Target: Transport-associated OB type 2 domain-containing protein, from Pseudomonadota

Target sequence: MLSDTIVVMNGGHVQQVGTPGEIYRRPASPFVARFVGDINMMDGRIEAVDARSVSVSVAGRAISVPRASVVGTASAGHACQLACRPESVRLEGTQADALSLEGRVTALHRLGPTVKAVLDTPLGPLTALAMADTPHVAELTEGKTARLFVPSDTFTLFAST

Starting binder sequence: QISFKDLNLILIFKKGKVPHISNMDKPIDLKDPDSMKGMTIEEFIKKFEEIFGGNPEDKENLEELIKVLEEIAK

All structures and effects on binding here are computed predictions, presumably reasonable guesses but not measurements.

## Round 1

Problem: How does the starting binder fare with L7K in a loop and N8G, I10L and K14L in its first strand?

Solution: The set is predicted to be harmful, so the start remains the working design. Originally, binder L7 hydrogen-bonds through its backbone to target G11 and G12, while N8 bonds to G11 and rests against N10 and F31. Binder I10 meets target V8 and F35, and K14 meets D4. The variant cannot be placed reliably. Glycine may loosen the strand, but no mutation can be singled out.

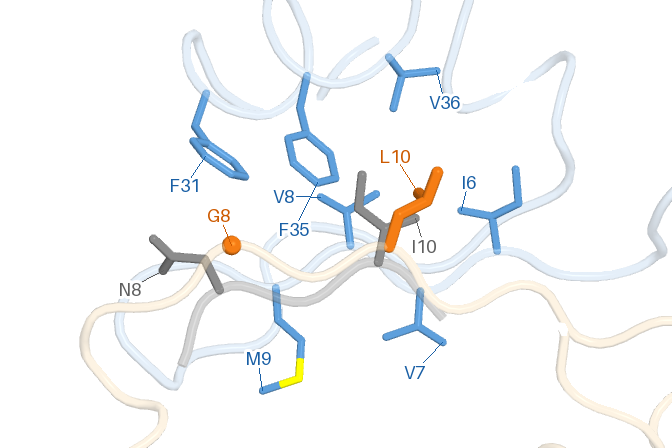
I10L and N8G, with old side chains gray, new ones orange and target residues, including V8, F31 and F35, blue. These views use one predicted model apiece and draw its polar contacts as dashes; the discussion ignores those that don't recur across predictions.

## Round 2

Problem: What follows from combining binder mutations N8V in the first strand, M24W in a loop, and E64I and I72H in the second helix?

Solution: The variant is a poorer predicted binder and is dropped. Its position is uncertain, leaving only the old contacts as clues. Valine and isoleucine side chains cannot reproduce the hydrogen bonds from binder N8 and E64 to target G11 and H13. Tryptophan might crowd target F35, which M24 touches, and histidine brings polarity where I72 meets target T5 and V17.

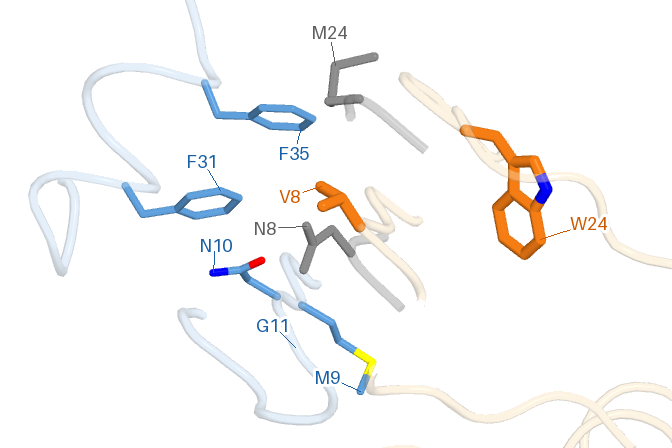
N8V and M24W with target N10, G11, F31 and F35.

## Round 3

Problem: What does L65R do on its own in the binder's second helix?

Solution: It is expected to reduce affinity and is not kept. Binder L65 lies against target M9, whereas the arginine variant finds no dependable binding position. A charged group probably suits this hydrophobic spot poorly.

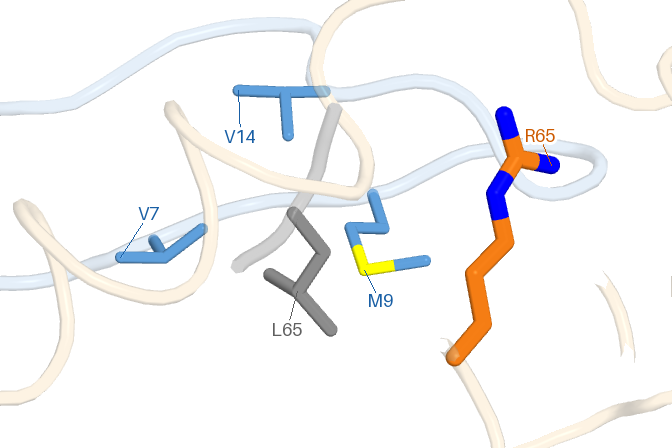
L65R laid onto the earlier design's pose, with target V7, M9 and V14.

## Round 4

Problem: Farther along that helix, what is the effect of V68T with L69A?

Solution: The modelled interaction gets weaker, and the working design stands. Binder V68 nestles against target V14 and V17, while L69 grazes V7. The variant's contacts are uncertain, but adding a hydroxyl and shortening a neighbouring side chain plausibly erodes the helix's hydrophobic face.

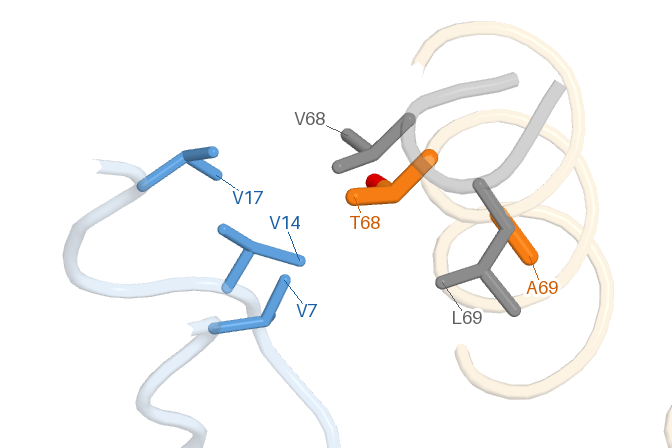
V68T and L69A with target V7, V14 and V17.

## Round 5

Problem: The binder takes F4M in a loop, N8S and I10L in the first strand, and L65F in the second helix. What happens?

Solution: Together they are predicted to boost binding, and all enter the working design. Binder F4 touches target M9 and G12, whereas M4 keeps G12 and adds a backbone hydrogen bond to it. Binder S8 trades asparagine's contacts for a hydrogen bond to target N10 and contact with F35. Binder L10 shifts from target V8 to I6 while keeping F35, and the larger F65 reaches target V14 as well as M9.

Elsewhere, binder L7 gains contact with target M9 but loses its bond to G12, and binder E64 loses its bond to target H13. Better hydrophobic coverage may outweigh these losses, though the credit belongs to the whole set.

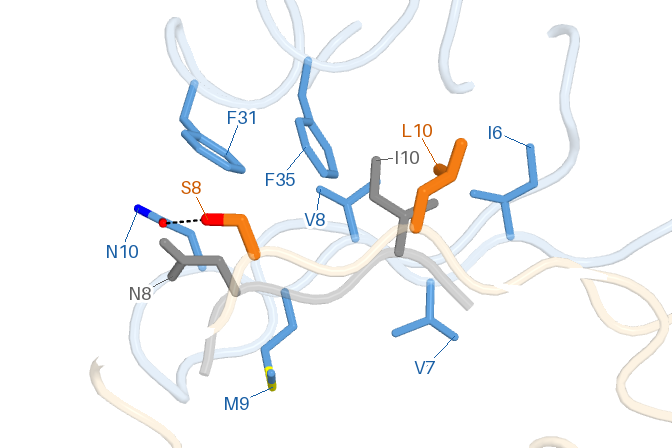
N8S and I10L with target I6, V8, N10, F31 and F35.

## Round 6

Problem: How do L11I in the binder's first strand and E57D in its second helix affect the prediction?

Solution: The pair is predicted to be helpful and is carried forward. Binder position 11 keeps its backbone hydrogen bond with target V7, and position 57 has no consistent target contact before or after. The contacts offer no explanation, although isoleucine's preference for strands could contribute.

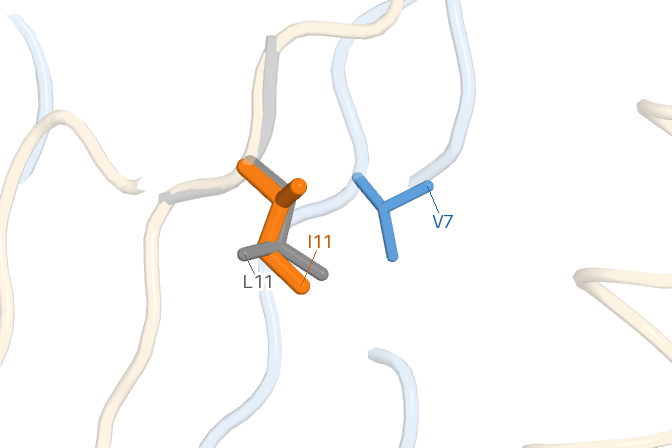
L11I with target V7.

## Round 7

Problem: What comes of the binder loop mutation M24K?

Solution: It is predicted to diminish binding, so M24 stays. In the working design, M24 no longer touches the target consistently. K24 hydrogen-bonds to the backbone of target R34 and F35 and leans on F35. These gains do not explain the result: added contacts need not improve a design.

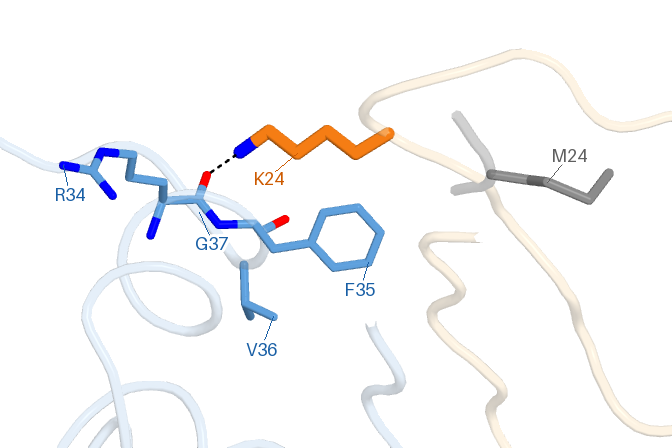
M24K with target R34, F35, V36 and G37, the old binder laid onto the new pose.

## Round 8

Problem: How does the binder respond to M4Y, L7Y, K15W and N23V, all in loops?

Solution: The modelled interaction gets much weaker, and the set is discarded. In the working design, M4 and L7 form backbone hydrogen bonds with target G12 and G11, and L7 also touches M9. Binder K15 brushes target L2 and D4, and N23 meets F35. The variant has no trustworthy placement. Bulky aromatic rings may disrupt these close approaches, but their separate effects are unknown.

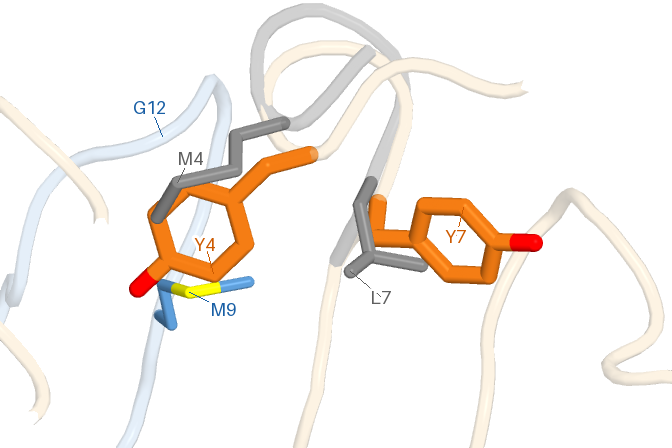
L7Y and M4Y with target M9 and G12.

## Round 9

Problem: K5Q removes a positive charge from a binder loop. What is the result?

Solution: The mutation is predicted to be harmful and is left behind. Lysine and glutamine both merely skim target G11 and G12, so the contacts do not reveal why.

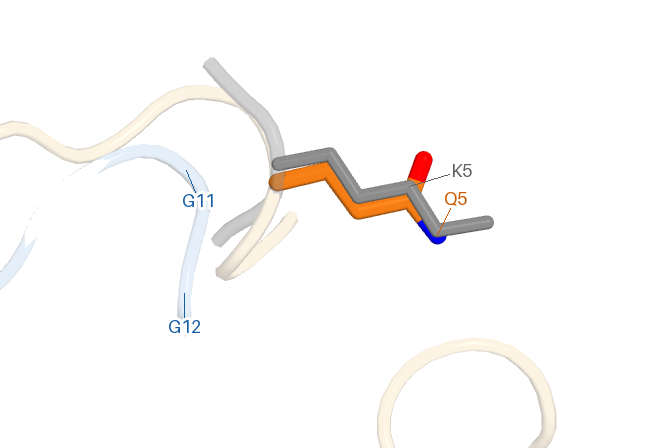
K5Q with target G11 and G12.

## Round 10

Problem: What happens when I12H, in the binder's first strand, accompanies M24K?

Solution: The pair is expected to enhance affinity, and both join the working design. Binder I12 sits against target D4 and I6, while H12 keeps I6 and hydrogen-bonds to D4. Binder K24 bonds to the backbone of target R34 and touches F35, and binder K14 loses its salt bridge with target D4.

Since M24K alone is predicted to harm the same design, I12H makes the difference, at least alongside K24. Histidine plausibly gives the acidic D4 a polar partner while its ring still covers I6.

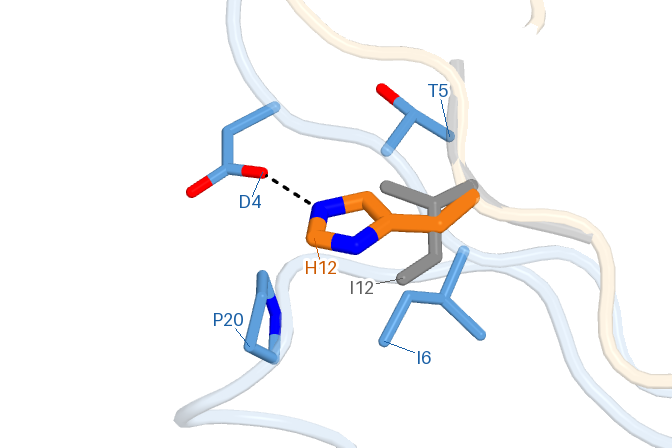
I12H with target D4, T5, I6 and P20.

## Round 11

Problem: K14R keeps a positive charge in the binder's first strand. How does it fare?

Solution: It yields a poorer predicted binder, so K14 remains. Lysine lightly touches target S3 and D4, while arginine only grazes D4. Such marginal contacts leave the cause unclear.

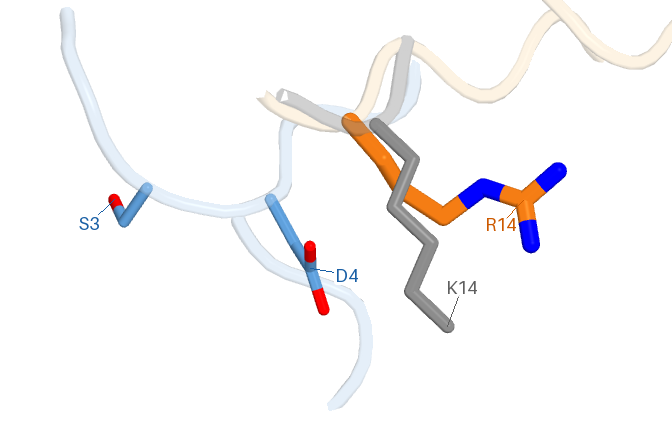
K14R with target S3 and D4.

## Round 12

Problem: What does reversing a binder loop charge with K24E do?

Solution: It is expected to reduce affinity sharply and is rejected. Binder E24 still touches target F35 but lacks lysine's hydrogen bond to the R34 backbone, and binder I72 loses target V17. Glutamate cannot donate a hydrogen bond, and its charge may repel nearby backbone oxygens. Repulsion would better fit round 7, where neutral methionine outperforms lysine without that bond.

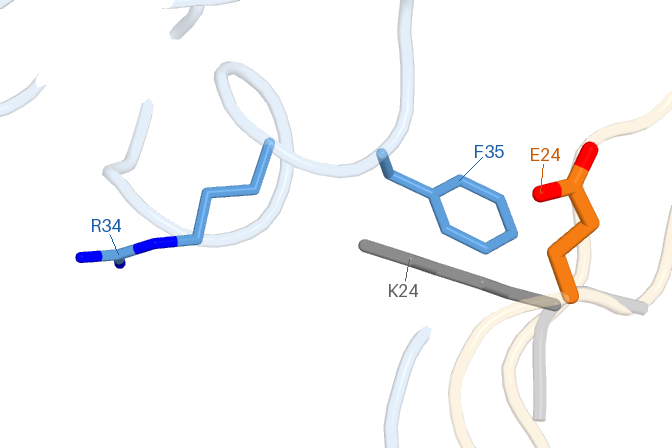
K24E with target R34 and F35.

## Round 13

Problem: What is the effect of P19A in the binder's second strand?

Solution: The modelled interaction gets stronger, and A19 is adopted. Neither residue contacts the target steadily, and binder F65 loses its contact with target M9, so the interface does not account for the gain. Replacing proline restores a backbone NH and may steady the binder's own sheet.

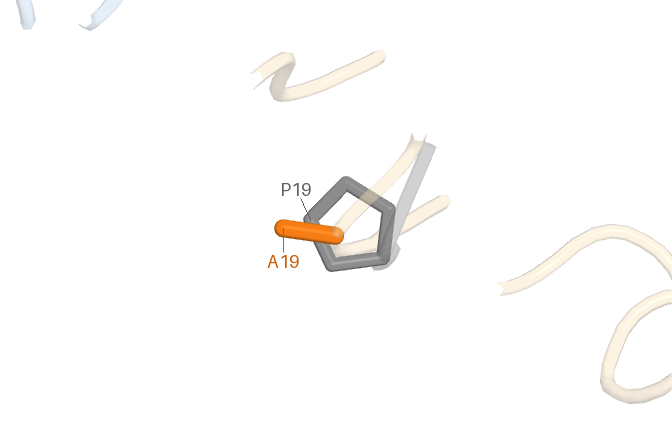
P19A, with no target residue close enough to be drawn.

## Round 14

Problem: What comes of I2V, in the loop at the binder's N-terminus?

Solution: It is predicted to be harmless, leaving binding about the same, and the working design keeps I2. Neither side chain has a lasting target contact, which fits the result.

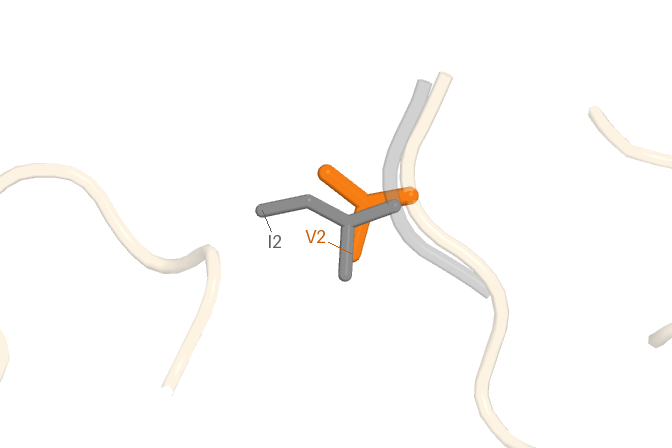
I2V, with no target residue within drawing range.

## Round 15

Problem: How does the binder fare with F13K in its first strand and V68E in its second helix?

Solution: The pair is predicted to diminish binding greatly and is dropped. Binder K13 retains the backbone bond to target T5 but loses phenylalanine's contact with V7. Binder E68 still meets target V14, now bringing a charge to a nonpolar neighbour. Elsewhere, binder L10 gains target V8, F65 regains M9, and I72 shifts from V17 to V7. Charges at hydrophobic sites are the likely cause, though either mutation could dominate.

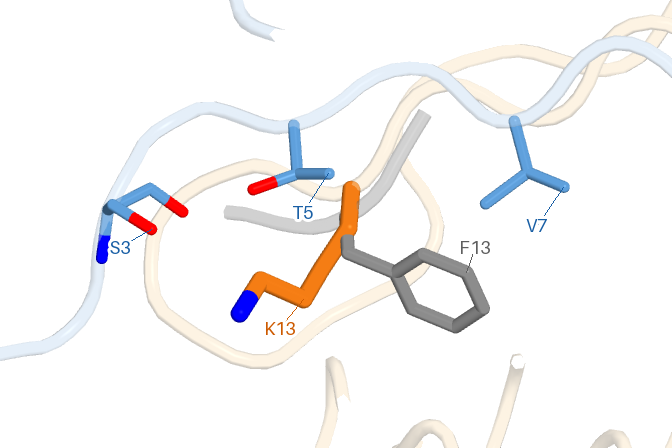
F13K with target S3, T5 and V7.

## Round 16

Problem: What does I51L do in the binder's first helix?

Solution: It gives a better predicted binder and is kept. Position 51 has no steady target contact with either side chain. However, binder M4 moves its packing from target G12 to M9, L7 regains its backbone bond with G12, and N61 gains a hydrogen bond to H13, while binder L9 stops packing against target M9. Leucine favors helices and may act indirectly by adjusting the binder's fold.

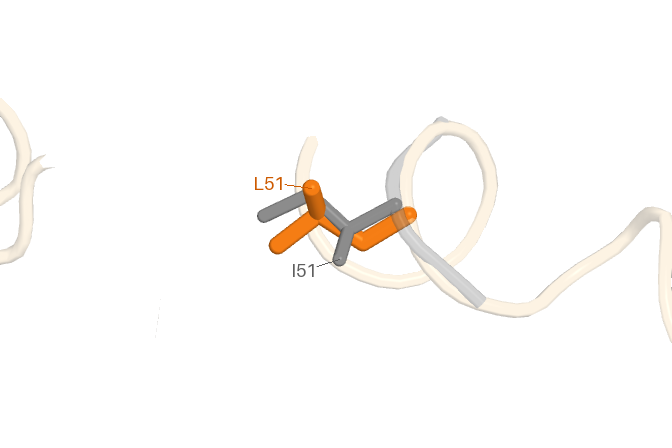
I51L, with no target residue near enough to show.

## What the target wants

The overall best design carries F4M, N8S, I10L, L11I, I12H, P19A, M24K, I51L, E57D and L65F. It is a far better predicted binder than the start, with a confidently modelled interface.

Final binder sequence: QISMKDLSLLIHFKKGKVAHISNKDKPIDLKDPDSMKGMTIEEFIKKFEELFGGNPDDKENLEEFIKVLEEIAK

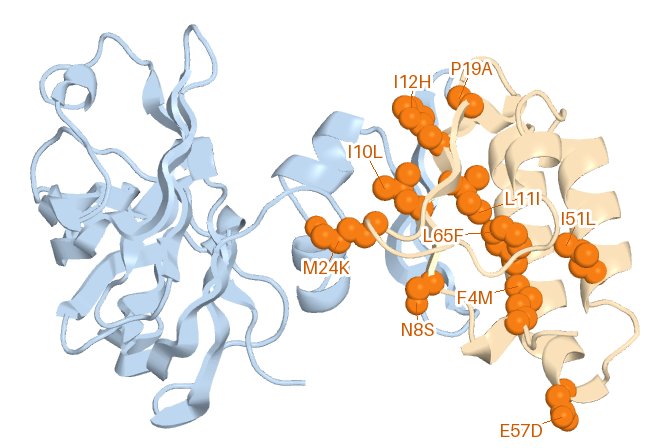
The whole final complex, with the target pale blue, the binder pale orange and side chains that differ from the start as orange spheres.

The predictions favor a binder strand that pairs with the target's own. Binder L9, I11 and F13 form backbone hydrogen bonds with target M9, V7 and T5. Binder loop residues extend this pairing, M4 and L7 at target G11 and G12, and K15 at target S3.

Around this strand, the predictions favor hydrophobic side chains: binder M4 and L7 on target M9, L10 on I6, F35 and V36, and F13 on V7. From the second helix, binder F65 covers target M9 and V14, V68 meets V14, and I72 meets T5 and V17. Polar partners complete the interface, with binder S8 bonding to target N10, H12 to D4, N61 to H13, and K24 to the backbone of R34 and G37. That lysine appears in an improved design only alongside H12. Away from the target, alanine at binder position 19 and leucine at 51 are preferred.

The predictions disfavor arginine at binder positions 14 and 65, glutamine at 5 and especially glutamate at 24. Judging from combined mutations only, they also argue against charges at 13 and 68, a less hydrophobic second helix, and added aromatic bulk in the contacting loops.